The target sequence came from the chromosome partitioning protein ParA of Gammaproteobacteria: MPEQQLRAQLEALQQTLDDPEFDLSAEERRSLEELANNLEARLLVSEANEESVADPSLADGINLLVEDFAERYPTLSATLRNVVQTLSNMGI

The starting binder was an antibody Fv: VH: QVQLVQSGAEVKKPGASVKVSCKAFGYISYKHPLHWVRQAPGQGLEWVGWIFLENGLANYAQKFQGRVTMTRDTSISTAYMELSRLRSDDTAVYYCARPGEGRSALGIWGQGTMVTVSS VL: DIQMTQSPSSVSASVGDRVTIACRASESIRRYLNWYQQRPGKAPQLLIYAADTLESGVPSRFSGSGSGTDFTLTINSLQPEDFATYYCQQGKRLLLTFGGGTKLEIK

Folding the sequences together gives this model.
């Protein structure tokens, strides 16, 4: 179920934002918080059975974050890569 | 510096619709949702829904599903909330509000729009 | 939905008193708890976010504490401008929910 996958990925992202082991700059924190907001919004629309519109700029923005974190936080980067795939599977 | 300015008070009859506007002045990030919150006279705060101004995605509290529609016009930095099939218990002040620094903390509030539904 | 239970519903106090307001969430909201002050006839104003962080311009006599499900707002040495209604609000989900409010009245 792609909605369940996205919910799990969102929860992992939110836990990263709360984890002091992740040394995030203010800009990095804001970018991840904005992403988490967008993912939750997409989930809520999908769970309400409302029409979802594809947004290629969302995937592009996430892929930049995948690159930014690839060396420092490879697990976070992998989670973000999985988010892109899950959004594609949902038609977003 | 950032301000949200709402449209003026409305008086409506049961069964009508009302559309409240919320115009943003100053810099505003469209990557955070704009929320609508209402408060009936002498009552607490009740969340109505949110809209992302960037893409128009919206979601509503279950109580309002089917009666509320949120839209925006980014060319004039304005969001709208339309509530249909009005009832007397829809009488309330309707606020628009958005996050300031926190993702969910509503740091910036409009002045409120009184909507009165009376027969 | 995450239900927020706020207590007491009202409290009478005098200038200079210390007042404590409680807020409980129906499930863990970690530190995503916000407090608002609303003066009569005005829009609510953000007071505290992330459980314990004061919004810019908020006097240091206000403090917040808690995590998980149990949260507290404390006002030390009440001032005349503090007589207002206070709301807690969970921000863990975009589906926001508010506590029922606590009206702080002058004794």
């Amino acid at each position: 179920m792609p909605e369940q996958q996205l919910r799990a990925q969102l929860e992992a992202l939110q836990q990263t934002l709360d984890d002091p082991e992740f040394d995030l700059s203010a800009e990095e924190r804001r970018s991840l918080e904005e992403l988490a907001n967008n993912l939750e919004a997409r989930l809520l629309v999908s769970e309400a059975n409302e029409e979802s519109v594809a947004d290629p700029s969302l995937a592009d923005g996430i892929n930049l974050l995948v690159e930014d974190f690839a060396e420092r936080y490879p697990t976070l980067s992998a989670t973000l890569r999985n988010v892109v795939q899950t959004l594609s599977n949902m038609g977003i | 510096q950032v301000q949200l300015v709402q449209s003026g008070a409305e008086v409506k009859k049961p069964g009508a619709s009302v559309k409240v506007s919320c115009k943003a002045f100053g810099y505003i990030s469209y990557k955070h949702p704009l929320h609508w919150v209402r408060q009936a006279p002498g009552q607490g705060l009740e969340w109505v829904g949110w809209i992302f101004l960037e893409n128009g995605l919206a979601n509503y509290a279950q109580k309002f599903q089917g009666r509320v529609t949120m839209t925006r016009d980014t060319s004039i930095s304005t969001a709208y909330m339309e509530l249909s099939r009005l009832r007397s218990d829809d009488t309330a002040v309707y606020y628009c509000a958005r996050p300031g620094e926190g993702r969910s903390a509503l740091g910036i509030w409009g002045q409120g729009t009184m909507v009165t539904v009376s027969s | 939905d995450i239900q927020m239970t706020q207590s007491p519903s009202s409290v009478s106090a005098s200038v200079g008193d210390r007042v404590t307001i409680a807020c409980r969430a129906s499930e863990s909201i970690r530190r995503y708890l916000n407090w608002y002050q609303q003066r009569p006839g005005k829009a609510p104003q953000l007071l505290i976010y992330a459980a314990d962080t004061l919004e810019s311009g908020v006097p240091s006599r206000f403090s917040g504490s808690g995590s998980g499900t149990d949260f507290t707002l404390t006002i030390n040495s009440l001032q005349p401008e503090d007589f207002a209604t206070y709301y807690c609000q969970q921000g863990k989900r975009l589906l926001l929910t508010f506590g029922g409010g606590t009206k702080l009245e002058i004794k």

The site was helical and largely acidic. VL R30 and VL Y32 met target D18, VL R93 paired with target E11, and VH R103 with target E40. VH W50, VH F52, VH L57, VL L94 and VL L95 covered the target stretch from N37 to L44. Numbering is sequential along each chain, and residues without a VH or VL prefix belong to the target. All structures and effects on binding were computed rather than measured.

The first mutant combined VH H32D and VL K92R. The histidine had only grazed E34 and N37, and the lysine Q14 and E40. According to the prediction, this mutant bound better than the starting design, and it became the parent. VL R92 formed a salt bridge with E11 and a hydrogen bond to Q14, while VH D32 only brushed R30 and N37. The arginine's several hydrogen-bond donors may have suited this polar patch, although the two mutations were not separated.

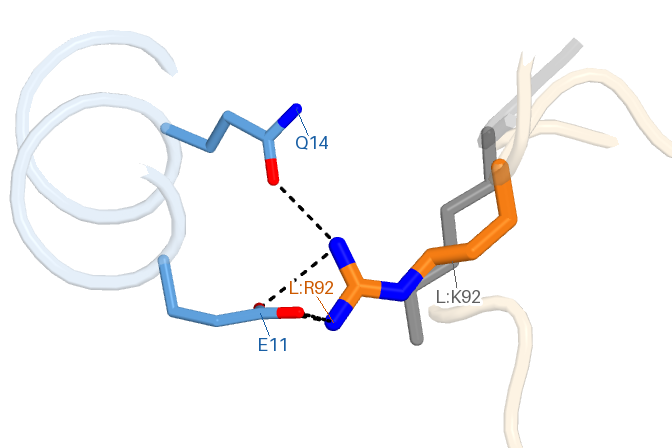
VL K92R beside target E11 and Q14, with the old side chain in gray, the new one in orange and target residues in blue. Each close-up shows one of several predicted models, with close polar atoms joined by dashes; the text follows the consensus of the predictions, so the two can differ.

VH L57Y replaced a leucine that rested against R42. Predicted association with the target was disfavored relative to the parent. The tyrosine lay against R42 and V45 and hydrogen-bonded to the V53 backbone, while VL R30 gained contact with Q14. These added contacts did not explain the decline, and the leucine was kept.

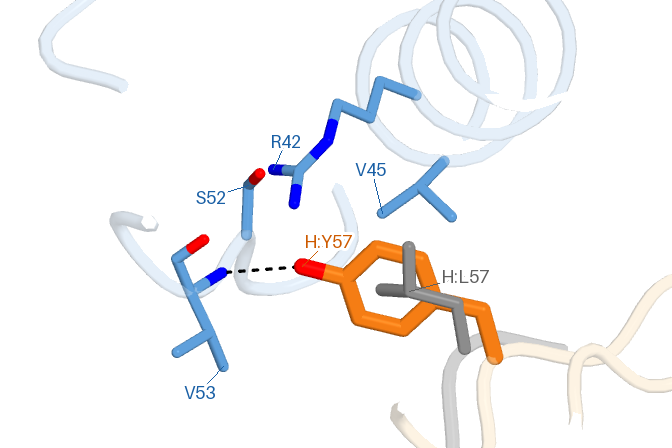
VH L57Y with target R42, V45, S52 and V53.

VH N59D and VL L95Y changed an asparagine that skirted L44, V45 and A48 and a leucine that leaned on L44. Computed affinity fell far below that of the parent. No reliable bound structure emerged, but either a new charge or a bulky ring may have been hard to accommodate beside this nonpolar patch.

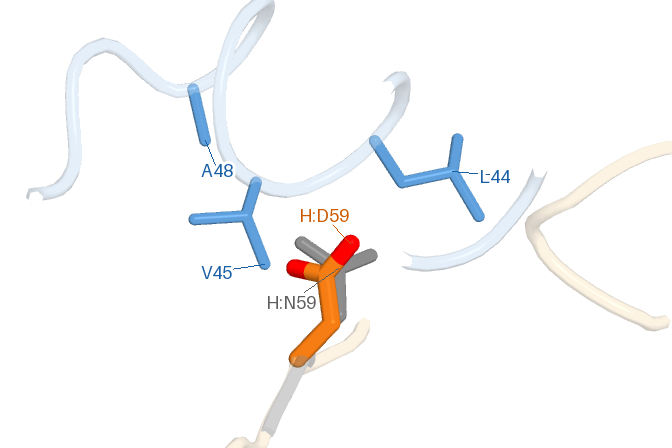
VH N59D laid onto the parent's pose, with target L44, V45 and A48.

VH S104N altered a CDR-H3 serine with no persistent target contact. This mutant was predicted to be a stronger binder than the parent and was carried forward. The asparagine formed a hydrogen bond to N37, probably because its longer side chain spanned a gap that serine could not.

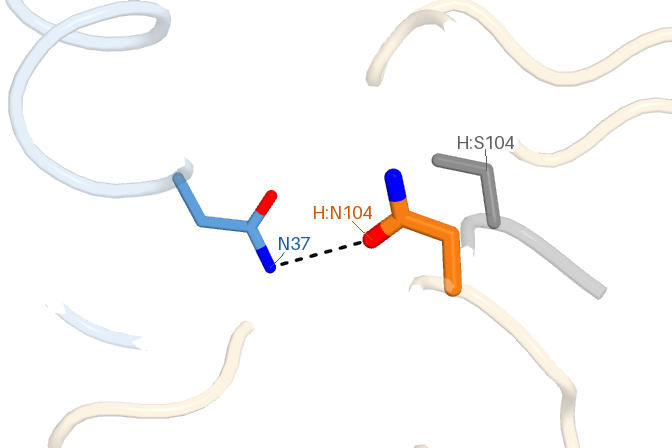
VH S104N with target N37.

VH F52L was paired with VL L94R. Both original residues packed against N37 and A41, and VL L94 also engaged E40 through packing and a backbone hydrogen bond. According to the prediction, the mutant bound far worse than the parent. It could not be placed on the target with confidence. Losing the ring, introducing a charge near A41, or both may have disrupted the shared packing surface.

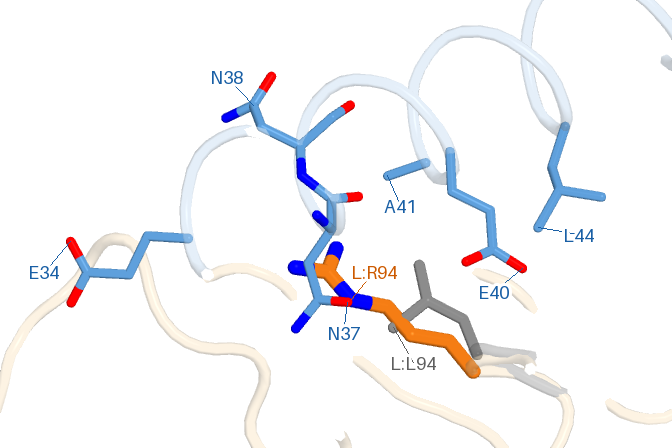
VL L94R laid onto the parent's pose, with target E34, N37, N38, E40, A41 and L44.

VH L57E revisited the CDR-H2 leucine, which now touched both R42 and V45. Modelled association was strongly disfavored relative to the parent. The glutamate kept V45 and hydrogen-bonded to the V53 backbone, but lost R42 despite their opposite charges. New contacts elsewhere, with N38 and L44, did not compensate. Together with the tyrosine result, this suggested a preference for a moderately sized nonpolar side chain.

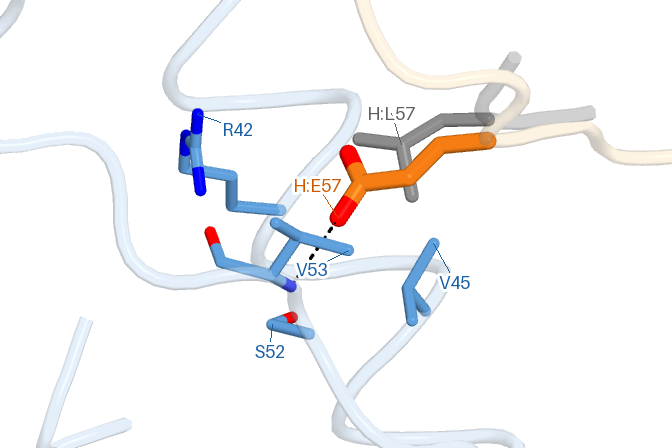
VH L57E with target R42, V45, S52 and V53.

VL L94H changed only the leucine seated against N37, E40 and A41. Predicted affinity declined steeply from that of the parent, and no dependable pose was obtained. A flat, polar imidazole was probably a poor substitute for leucine against the methyl group of A41.

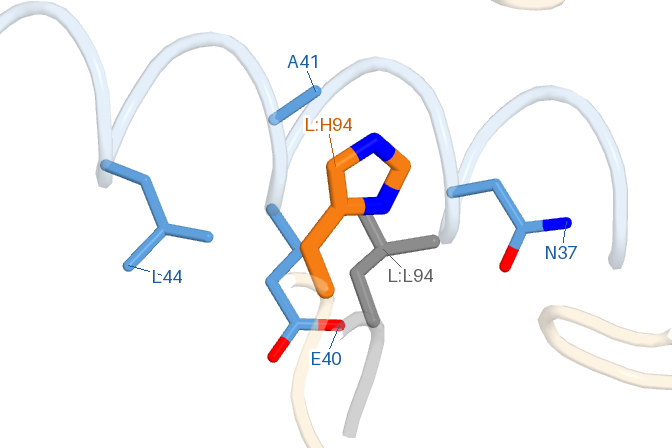
VL L94H with target N37, E40, A41 and L44.

VL R93W replaced the neighboring arginine, which in this parent made only glancing contact with E40. The mutant was predicted to be a much weaker binder, and its bound position was uncertain. So slight a contact did not account for the loss. The indole may have crowded CDR-L3, or the positive charge may have mattered near the acidic surface even without a salt bridge.

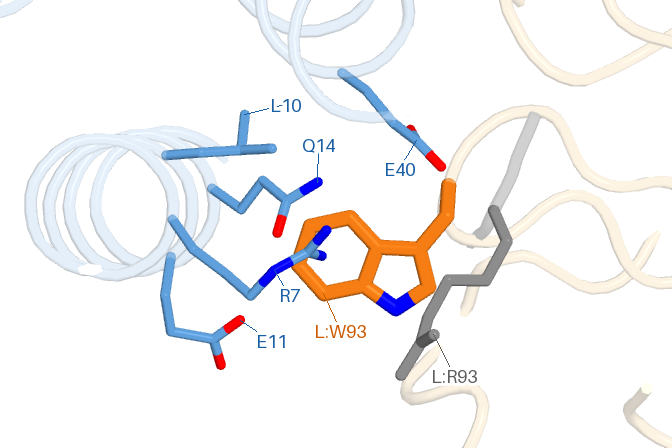
VL R93W laid onto the parent's pose, with target R7, L10, E11, Q14 and E40.

VH E54Q and VH R103Y were introduced together. The glutamate had no lasting contact, and the arginine lay loosely along Q14, E33, A36, N37 and E40. According to the prediction, the mutant bound about as well as the parent, which was retained. VH Q54 hydrogen-bonded to S57, and VH Y103 made a backbone hydrogen bond to E33. Both positions may have been tolerant, or their effects may have cancelled.

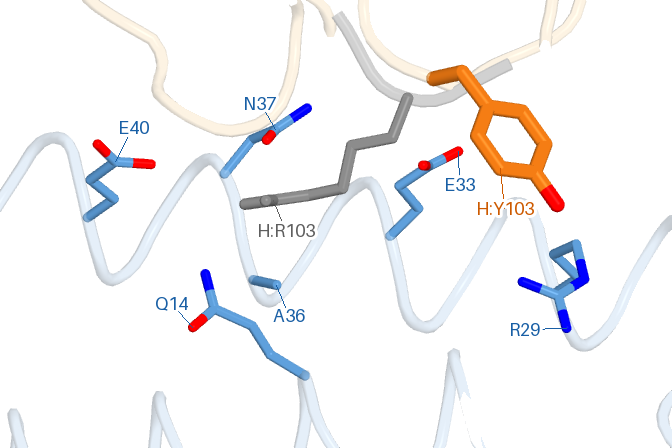
VH R103Y with target Q14, R29, E33, A36, N37 and E40.

VH F52V and VL R93K replaced the ring covering N37 and A41 and the arginine grazing E40. Predicted association was heavily disfavored relative to the parent. The valine scarcely reached A41, the lysine remained marginal at E40, and VH P33 now met N37. Lost aromatic packing was a plausible cause, although this pair alone could not establish it.

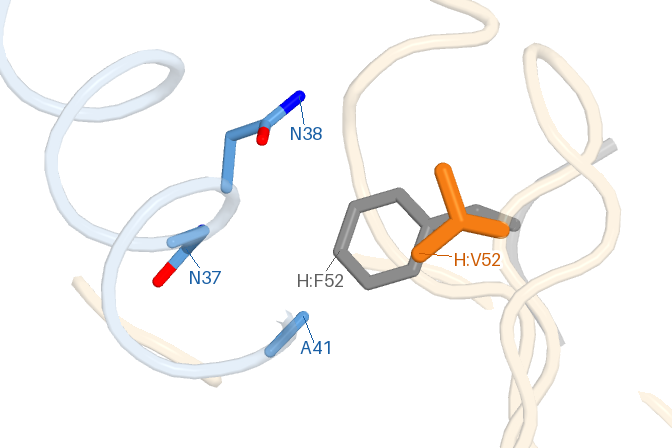
VH F52V with target N37, N38 and A41.

VL R30Y exchanged a CDR-L1 arginine that formed salt bridges with E11 and D18. Computed affinity improved, and the mutant became the new parent. The tyrosine packed against D18, while VL Y32 switched its hydrogen bond from D18 to E33. VH R103 gained a hydrogen bond to Q14 and VH E54 one to S57, and VH F52 lost its packing against N37. This wider rearrangement may have outweighed the loss of salt bridges, which often contribute little when exposed to water.

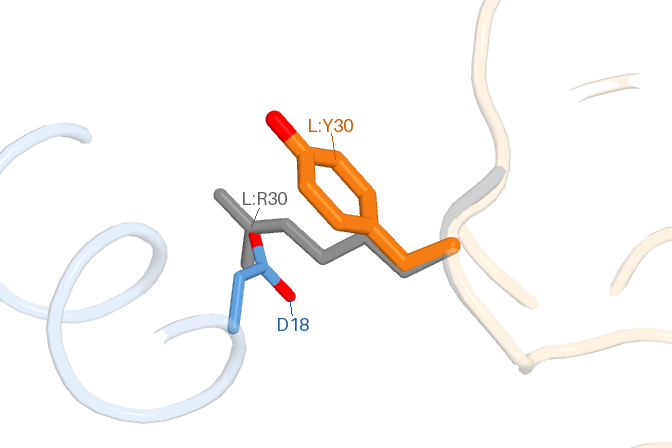
VL R30Y with target D18, the previous binder laid onto the mutant's pose.

VL L94F put an aromatic ring in place of the leucine that still contacted N37, E40 and A41. The mutant was predicted to be a far weaker binder than the parent and yielded no trustworthy complex. Since phenylalanine is also nonpolar, this position appeared to depend on the size and branched shape of leucine as well as its hydrophobicity.

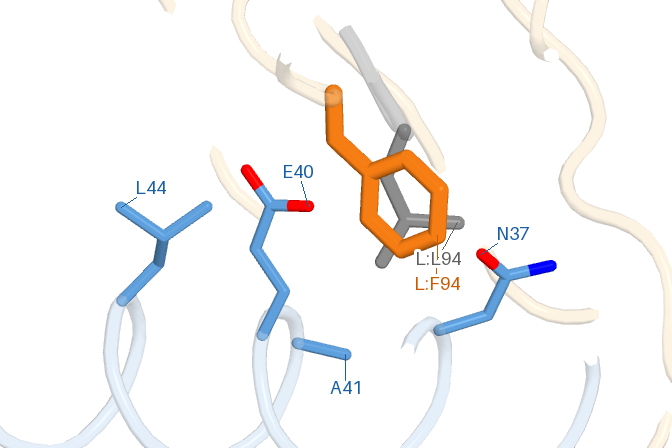
VL L94F with target N37, E40, A41 and L44.

VL R93K was then made alone, at the arginine that lightly touched E40. According to the prediction, binding was essentially unchanged, and the parent was kept. The lysine settled against E40, while the hydrogen bond from VH E54 to S57 disappeared. Either flexible cation thus seemed acceptable, which pointed to VH F52V as the main liability in the earlier pair, albeit in a different parent.

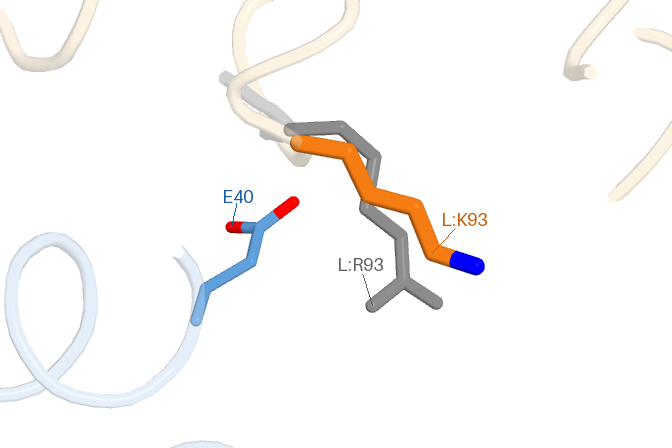
VL R93K with target E40.

VH N104R was combined with the reversion VL R92K. The asparagine had hydrogen-bonded to N37, while the arginine had packed against Q14, hydrogen-bonded to it and formed a salt bridge with D18. Modelled association was strongly disfavored relative to the parent. VH R104 kept the bond to N37 and added a salt bridge with E40, whereas VL K92 paired with E11 in place of Q14 and D18. Several other contacts shifted, and VH E54 lost its bond to S57. Loss of the VL R92 network or crowding by VH R104 could have been responsible.

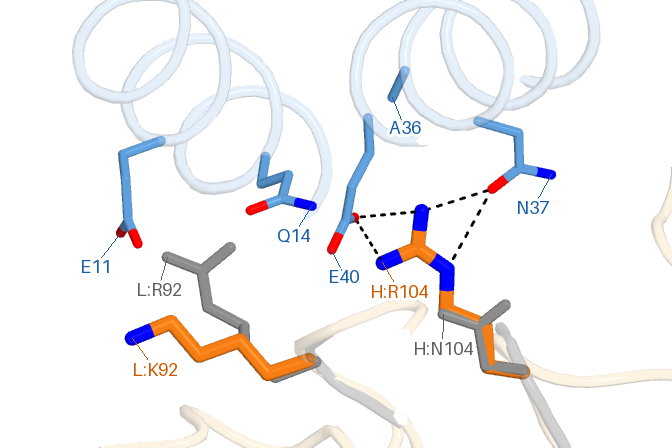
VL R92K and VH N104R with target E11, Q14, A36, N37 and E40, the parent laid onto the mutant's pose.

VH N104D and VL L95D replaced the asparagine bonded to N37 and a leucine that by now only brushed E40. Predicted affinity dropped far below that of the parent, with no reliable binding mode. The added carboxylates may have been repelled by acidic residues such as E40, but their separate effects were unknown.

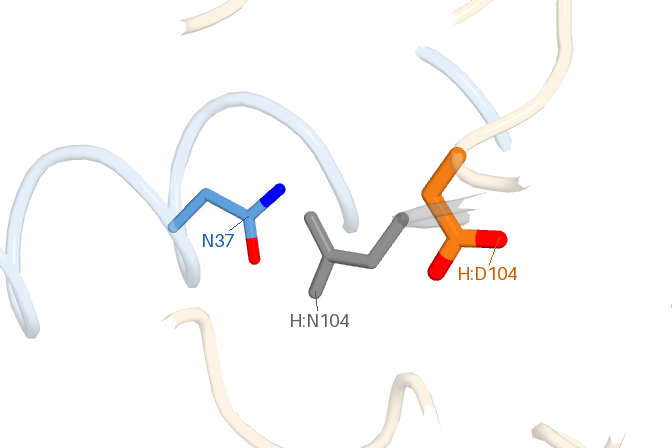
VH N104D laid onto the parent's pose, with target N37.

The best design overall carried VH H32D, VH S104N, VL R30Y and VL K92R. It was predicted to bind far better than the starting design, and its interface was modelled with moderate confidence.

Its sequence was: VH: QVQLVQSGAEVKKPGASVKVSCKAFGYISYKDPLHWVRQAPGQGLEWVGWIFLENGLANYAQKFQGRVTMTRDTSISTAYMELSRLRSDDTAVYYCARPGEGRNALGIWGQGTMVTVSS VL: DIQMTQSPSSVSASVGDRVTIACRASESIYRYLNWYQQRPGKAPQLLIYAADTLESGVPSRFSGSGSGTDFTLTINSLQPEDFATYYCQQGRRLLLTFGGGTKLEIK

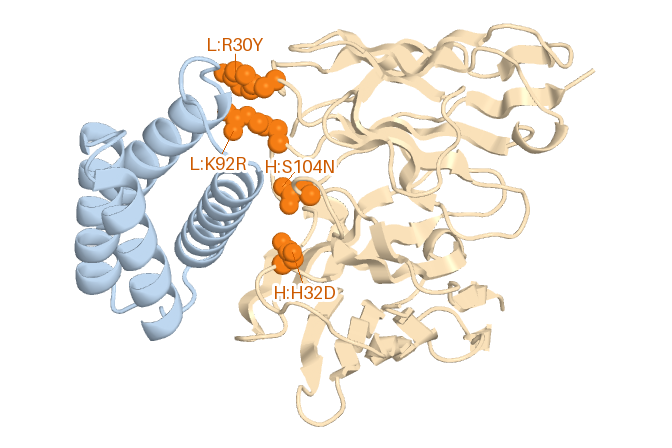
The final complex, with the target in pale blue, the binder in pale orange and side chains that differ from the start as orange spheres.

Taken together, the predictions favored a closely fitted nonpolar center around target A41, formed by leucine at VL 94, an aromatic ring at VH 52 and the unvaried VH W50, with leucine at VH 57 against R42 and V45. Around it, they favored asparagine at VH 104 for N37 and tyrosine at VL 30 for D18. Arginine at VL 92 appeared to suit Q14 and D18, although it was only changed in pairs, and the value of VH D32, which ended near the like-charged E34, remained unresolved. VL 93 accepted arginine or lysine.

The predictions disfavored rings at VL 94, tryptophan at VL 93, and tyrosine or glutamate at VH 57. Paired mutations also cautioned against smaller residues at VH 52, arginine at VL 94, charged residues at VH 104, aspartate at VH 59, and tyrosine or aspartate at VL 95. Although the target was acidic, side-chain fit seemed a better guide to predicted binding than added positive charge or extra contacts.